# Shaping a nanobody against a Bacteroidales helix-turn-helix protein

The target is a helix-turn-helix domain-containing protein from Bacteroidales.

Target sequence: EAWLEWSRNIALSLVEYMESNGLNRNGLAERLGGSPQYISKILSGKVNFSFKSIAELEQKLNIKLLDVLELA

Starting nanobody, numbered sequentially along its chain: QVQLVESGGGLVQAGGSLRLSCAASGFTLSGYDAWWYRQAPGKEREWVAAISRLGSLIWYADSVKGRFTISRDNAKNTVYLQMNSLKPEDTAVYYCNVRKFSGGRRVERYWGQGTQVTVSA

Folding the sequences together gives this model.
């Protein structure tokens, strides 16, 4: 179930971003232009992220969520 | 020089409790997310629980939810797994794993050697 571990790793990276920026879930929702429900979903550790959605998160937050070396 | 060491395993009767510890030396756990896995003989390693670096996000596998509690004490450089209401099916070697995304896109991770938990009927 590698994709579930990937989902959890992405969620933990987003939590790190929140902590570094002093954001709660509502603050992250505002920064992403999403709802609190959307934030709960992406932090659930059970989302099958597309490459497109990961790229959008990376751009909106100016962070790195994928490492090509880690995926190889 | 860098080590992650699990302890607290042993033999326990069904219904009993154990508290596992995962202690780091040579590095500081406060920047790392922590994970517990277990592997029974002849089975694939399975995920058990995870906790974020500040404890703000905690997850459990369905098979242990309500019985196990992951926690951390960053001042003691240690992660814990409190295991209550143990069942023979919980018998396994339990492994601690810690992970950190460093700037520059590398995942730093360490594994412990494992600690045996045996739950007798």
């Amino acid at each position: 179930e590698a994709w579930l571990e990937w989902s959890r790793n992405i969620a933990l990276s987003l939590v790190e971003y929140m902590e570094s920026n002093g954001l709660n879930r509502n603050g992250l929702a505002e920064r992403l232009g999403g709802s609190p429900q959307y934030i709960s979903k992406i932090l659930s550790g059970k989302v099958n992220f597309s490459f497109k959605s990961i790229a959008e998160l990376e751009q909106k937050l100016n962070i790195k969520l994928l490492d090509v070396l880690e995926l190889a | 020089q860098v080590q992650l060491v699990e302890s607290g395993g042993g033999l326990v009767q069904a219904g009993g409790s154990l508290r596992l510890s995962c202690a780091a030396s040579g590095f500081t756990l406060s920047g790392y997310d922590a994970w517990w896995y277990r592997q029974a003989p002849g089975k694939e390693r399975e995920w058990v629980a995870a906790i974020s670096r500040l404890g703000s996000l905690i997850w459990y596998a369905d098979s242990v939810k309500g019985r196990f509690t992951i926690s951390r004490d960053n001042a003691k450089n240690t992660v814990y797994l409190q295991m209550n209401s143990l069942k023979p099916e919980d018998t396994a070697v339990y492994y601690c794993n810690v992970r950190k995304f460093s700037g520059g896109r590398r995942v730093e991770r360490y594994w412990g050697q494992g600690t045996q938990v045996t739950v007798s009927a």

All structures and binding changes described here are computational predictions, not observations.

## CDR2 and the arginines of CDR3

Carrying R53Q+W59F, the binder is predicted to hold the target about as firmly as the starting design, which stays the parent, or best design so far. In CDR2, position 53 trades a salt bridge to target E16 for hydrogen bonds to target E19 and S20. F59 covers the same patch as tryptophan but lacks the ring NH that bonds to the backbone of target L43. Gains and losses may cancel.

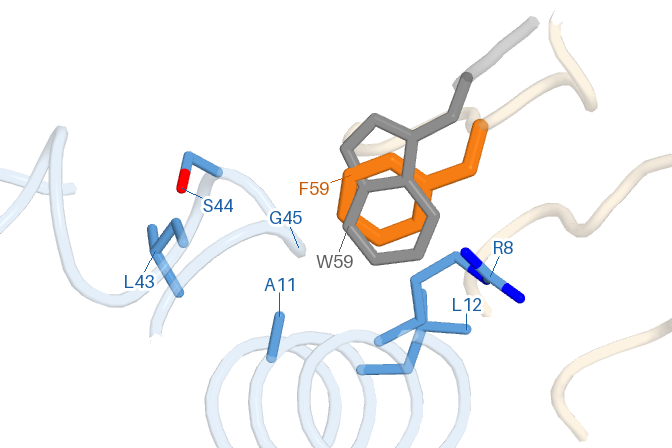
W59F, with the old side chain gray, the new one orange, and target R8, A11, L12, L43, S44 and G45 blue. Dashes in these pictures mark polar contacts in a single prediction; some don't hold up in repeat predictions, and the text doesn't count them.

For mutant R109N, predicted binding is preserved, and the parent stays. This CDR3 position gives up a salt bridge to target E70 and only grazes target A72, suggesting that the bridge contributes little.

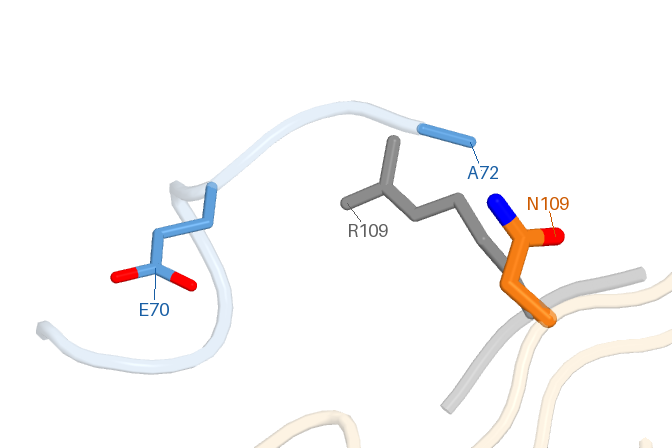
R109N beside target E70 and A72.

The R53V+R105F change seems to hurt predicted binding and is dropped. Valine cannot form the salt bridge to target E16, while phenylalanine replaces an arginine lying against target D67 and near the like-charged target K64. The variant cannot be placed reliably on the target, and neither swap can be blamed alone.

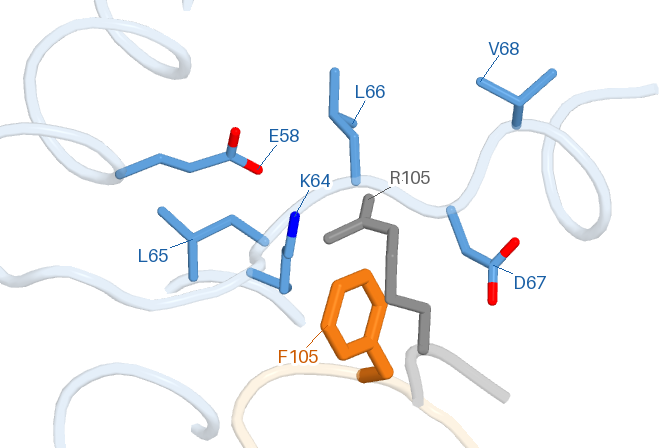
R105F overlaid on the parent's pose, near target E58 and K64 through V68.

R53S, within the binder's CDR2, has a neutral influence on modelled binding and is not kept. Serine loses the bridge to target E16 but hydrogen-bonds to target E19. Elsewhere, binder R105 moves away from target K64, and binder R109 loses its bridge to target E70. In this parent, a small polar residue apparently serves as well as arginine.

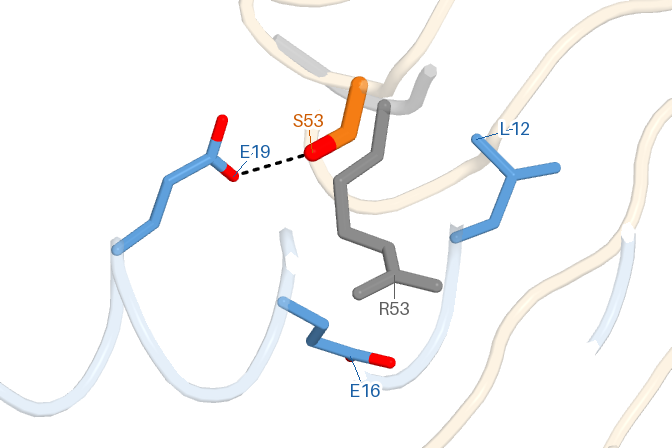
R53S with target L12, E16 and E19.

## The helix face around target L12

The consequence of W59D is greatly weakened predicted binding, so the parent stays. Tryptophan spreads across target R8, A11, L12, S44 and G45 and bonds to the backbone of target L43. The aspartate variant yields no dependable complex. Since phenylalanine is tolerated in the first trial, this patch probably needs a broad, nonpolar surface that a short, charged side chain cannot supply.

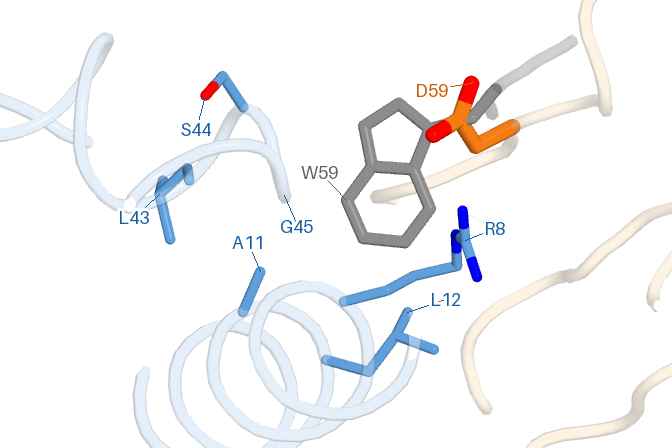
W59D with target R8, A11, L12, L43, S44 and G45.

With D33A, the binder is expected to attach more firmly, and this design becomes the parent. The CDR1 aspartate rests against target L12, whereas alanine makes no lasting contact. Binder S52 and the backbones of R53 and L54 gain hydrogen bonds to target E19, while binder R105 slips off target D67. Removing a charge from beside a leucine plausibly lowers the cost of shedding water and lets CDR2 settle.

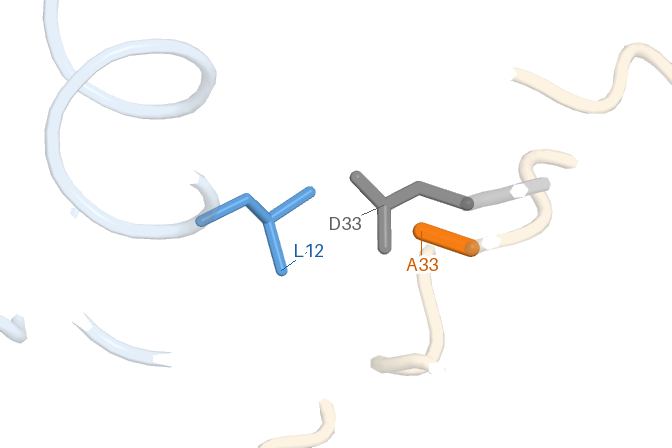
D33A next to target L12.

In mutant L54G+R106N, computed binding is diminished, and neither swap is kept. In the parent, L54 meets target E19 through both side chain and backbone, while binder R106 has no stable partner. Glycine may loosen CDR2, but the variant's position on the target is uncertain and the two effects cannot be separated.

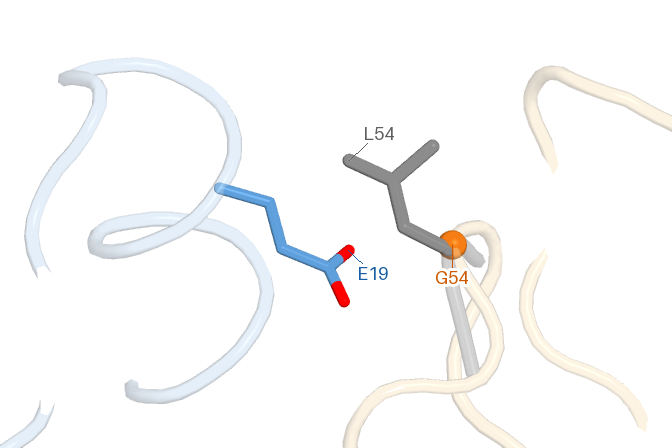
L54G beside target E19.

The F101Y change seems to help in the prediction and joins the parent. This CDR3 phenylalanine lies against target S13 and E16. Tyrosine keeps those contacts, reaches target L12 and V68, and hydrogen-bonds to target N9, although binder R105 loses its packing against target K64. The hydroxyl probably anchors the ring along this partly polar helix face.

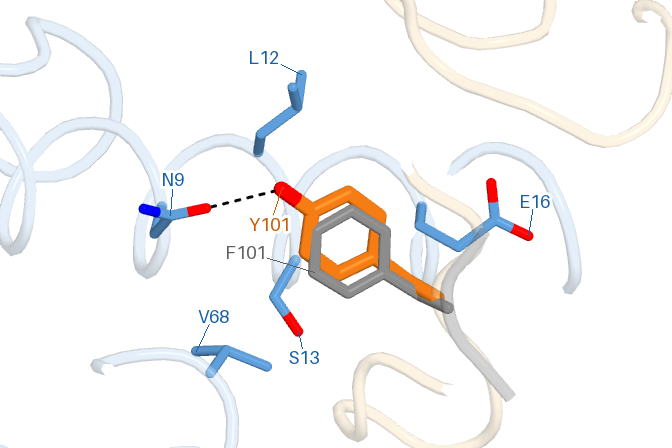
F101Y among target N9, L12, S13, E16 and V68.

## Around target E16 and E19

S52T, in the binder's CDR2, strongly disfavors predicted binding and is discarded. Threonine keeps serine's hydrogen bond to target E19 and adds contact with target L12 and V15, but the backbone of binder R53 loses its bond to E19. The extra methyl group may wedge the loop out of position, so more contact need not mean a better fit.

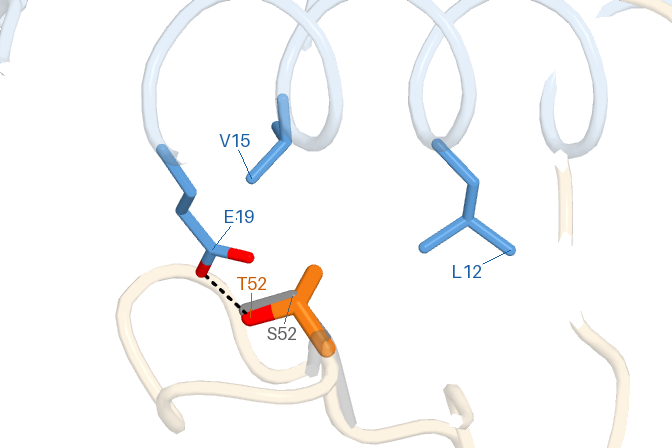
S52T with target L12, V15 and E19.

The consequence of R53L is much weaker modelled binding, and arginine stays. In this parent it lies along target E16, forms a salt bridge with it, and hydrogen-bonds to target S20, while its backbone bonds to target E19. The leucine variant finds no reliable placement. Together with the glutamine, serine and valine trials, this suggests that the site suits polar side chains better than greasy ones.

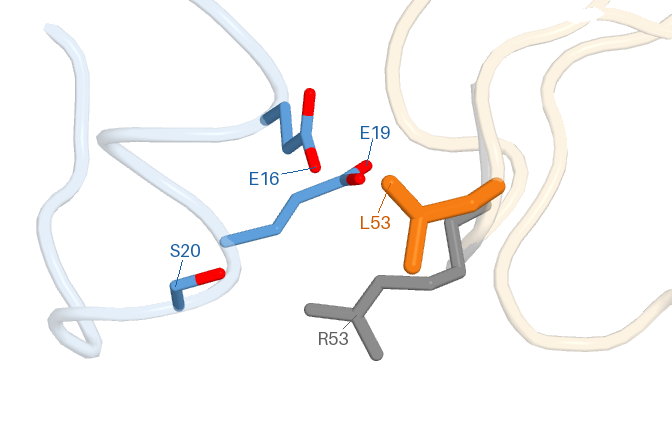
R53L with target E16, E19 and S20.

Carrying S56T+R106M, the binder is predicted to attach more firmly, and both swaps enter the parent. T56 repeats serine's packing and hydrogen bonds with target E19. M106 gives up the salt bridge that arginine now makes with target E70 and merely brushes target N9. Binder Y101 also shifts some packing from target V68 to N9. These contacts do not clearly explain the gain, and neither swap earns sole credit.

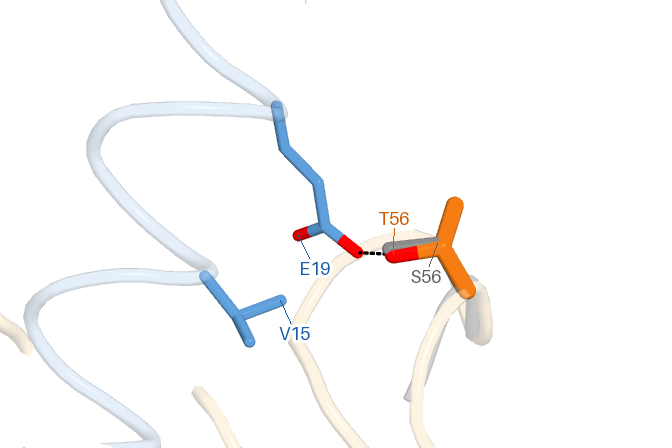
S56T beside target V15 and E19.

For mutant R53K+T56S, predicted binding is sharply diminished, so the parent stands. Lysine keeps the bridge to target E16 and the bond to target S20, and serine keeps threonine's contacts. The visible loss is the backbone bond from position 53 to target E19, which also disappears with S52T. That bond may matter in this parent, though either swap could be responsible for the drop.

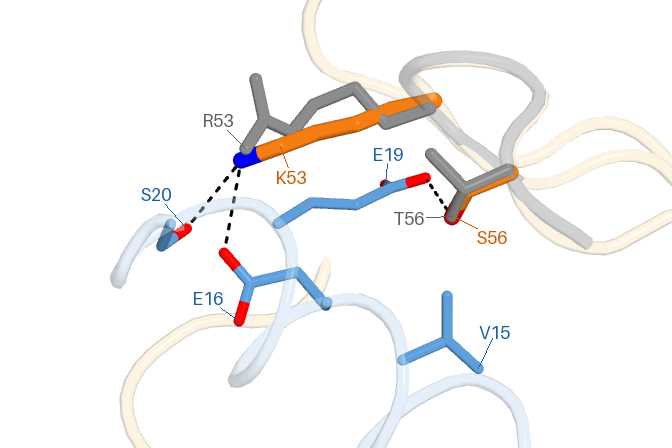
R53K+T56S with target V15, E16, E19 and S20.

The L54G change, now made alone, seems to hurt badly in the model and is rejected. Glycine keeps its own backbone bond to target E19 but loses leucine's packing. Binder R53 and T56 lose their backbone bonds to that glutamate, and a new salt bridge to it from R53 does not compensate. Leucine probably helps hold the loop in shape around the carboxylate.

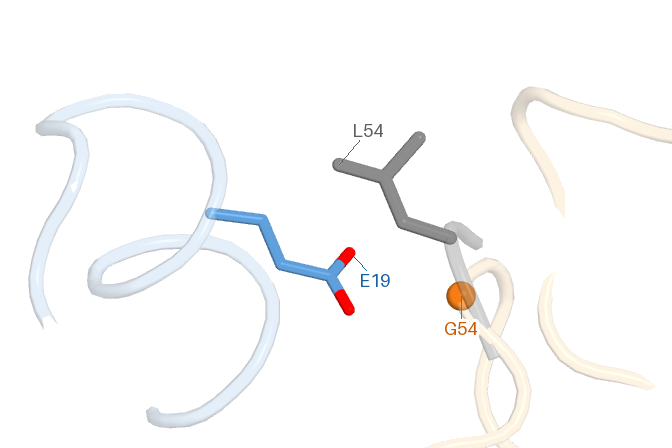
L54G at target E19.

## The flanks of the site and the CDR2 turn

R105M, within the binder's CDR3, has a neutral influence on predicted binding, and the parent keeps arginine. Both residues pair backbone to backbone with target K64. Methionine loses the salt bridge to target D67 but lies along target K64 through D67 and E70, so broader packing may make up for the charge.

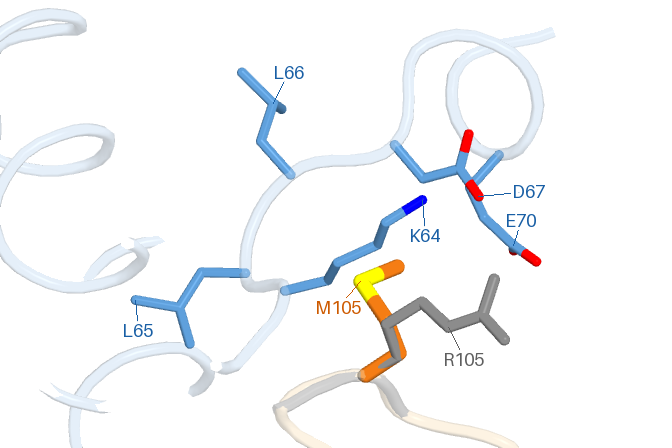
R105M along target K64, L65, L66, D67 and E70.

The consequence of L57A is strengthened predicted binding, and the swap is carried forward. Alanine still touches target V15, as leucine does. Binder W59 moves off target R8, S44 and G45 onto V15, and binder A33 meets target L12, although binder K65 approaches the like-charged target K46. Trimming the side chain may let its neighbors sit closer to the nonpolar face of the helix.

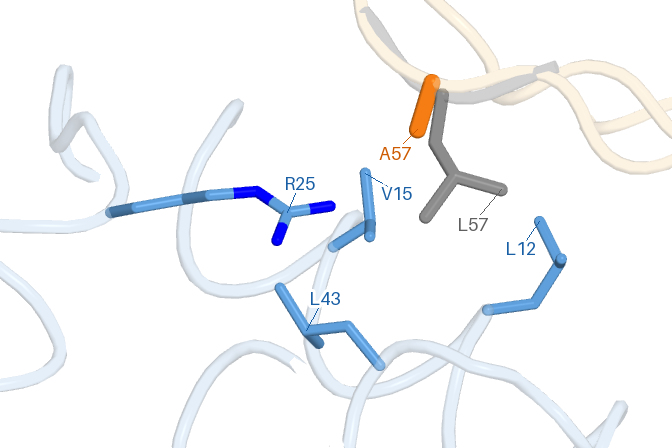
L57A with target L12, V15, R25 and L43.

With L54P, the binder is expected to attach far less firmly, so leucine stays. Proline still touches target E19 but has no backbone NH to donate to it, and binder R53 and T56 lose their backbone bonds there too. As with glycine, the likely cause is a distorted turn.

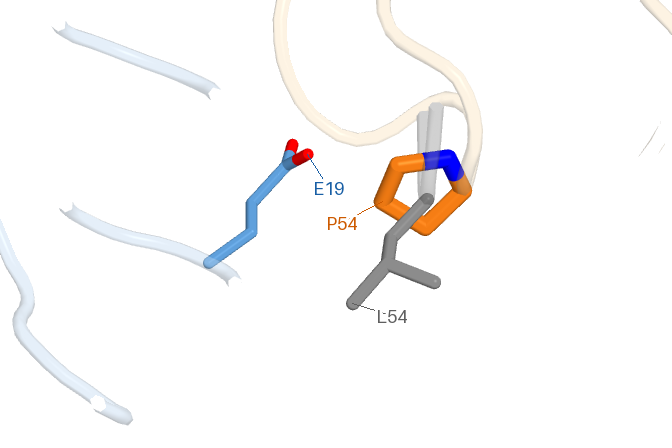
L54P beside target E19.

## CDR3 along the target helix

In mutant Y101N, computed binding is greatly diminished, and the parent is unchanged. Asparagine hydrogen-bonds to target E16 but loses tyrosine's bond to target N9 and its packing across target L12, S13 and E16. Binder R53 also stops packing against E16. A small polar group apparently cannot replace the ring.

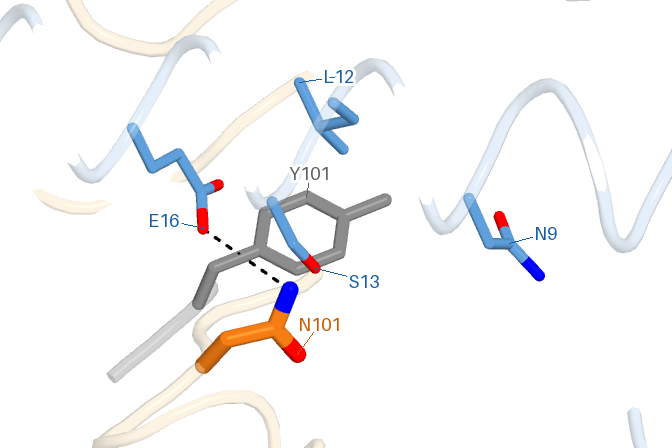
Y101N with target N9, L12, S13 and E16.

The Y101F+R105K change seems to hurt predicted binding and is not kept. Phenylalanine retains the ring's packing but loses the hydrogen bond to target N9. Lysine retains the contacts with target K64 and D67 but loses the bridge that arginine now makes to target E70. The earlier gain from F101Y points to the missing hydroxyl, although lysine may contribute.

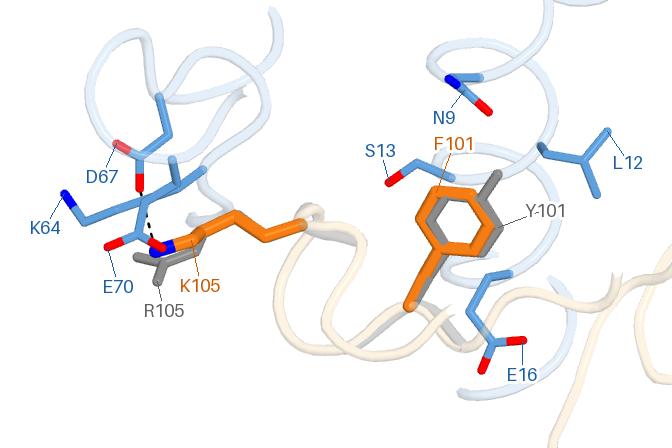
Y101F+R105K with target N9, L12, S13, E16, K64, D67 and E70.

## The whole interface

The best design carries D33A+S56T+L57A+F101Y+R106M. It is predicted to bind far better than the starting nanobody, with a confidently modelled interface.

Final sequence: QVQLVESGGGLVQAGGSLRLSCAASGFTLSGYAAWWYRQAPGKEREWVAAISRLGTAIWYADSVKGRFTISRDNAKNTVYLQMNSLKPEDTAVYYCNVRKYSGGRMVERYWGQGTQVTVSA

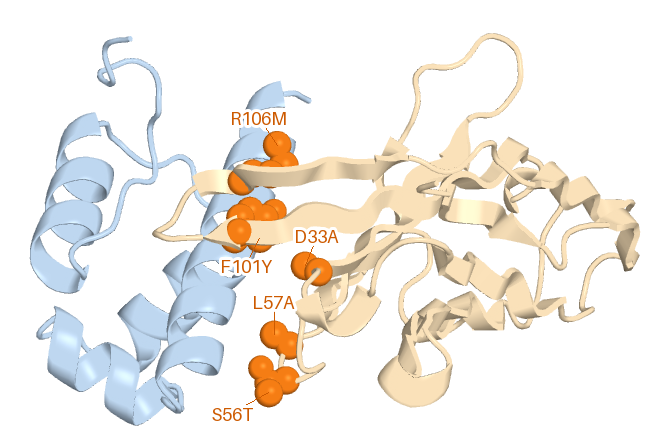
The final complex, with the target pale blue, the binder pale orange, and side chains that differ from the start as orange spheres.

The predictions favor a CDR2 turn that cradles target E19 with backbone and hydroxyl hydrogen bonds. In the binder, that means a small serine at 52, leucine at 54 and a hydroxyl side chain at 56, where threonine is favored in combination with M106. Arginine suits position 53, reaching target E16 and S20, although serine does as well in the starting design.

Along the helix face around target L12 and V15, they favor large aromatic residues beside small ones: binder W59 and Y101, whose hydroxyl reaches target N9, with alanine at 33 and 57. Binder W35, Y37, W47 and R99 cover target E5, R8 and N9, but no trial tests them. Binder position 105 holds target K64 through its backbone and accepts arginine or methionine.

The swaps to avoid in the binder, on these predictions, are aspartate at 33 or 59, threonine at 52, a greasy residue at 53, glycine or proline at 54, and loss of the ring at 101. Near target E19, even conservative swaps deserve caution if they disturb the backbone hydrogen bonds.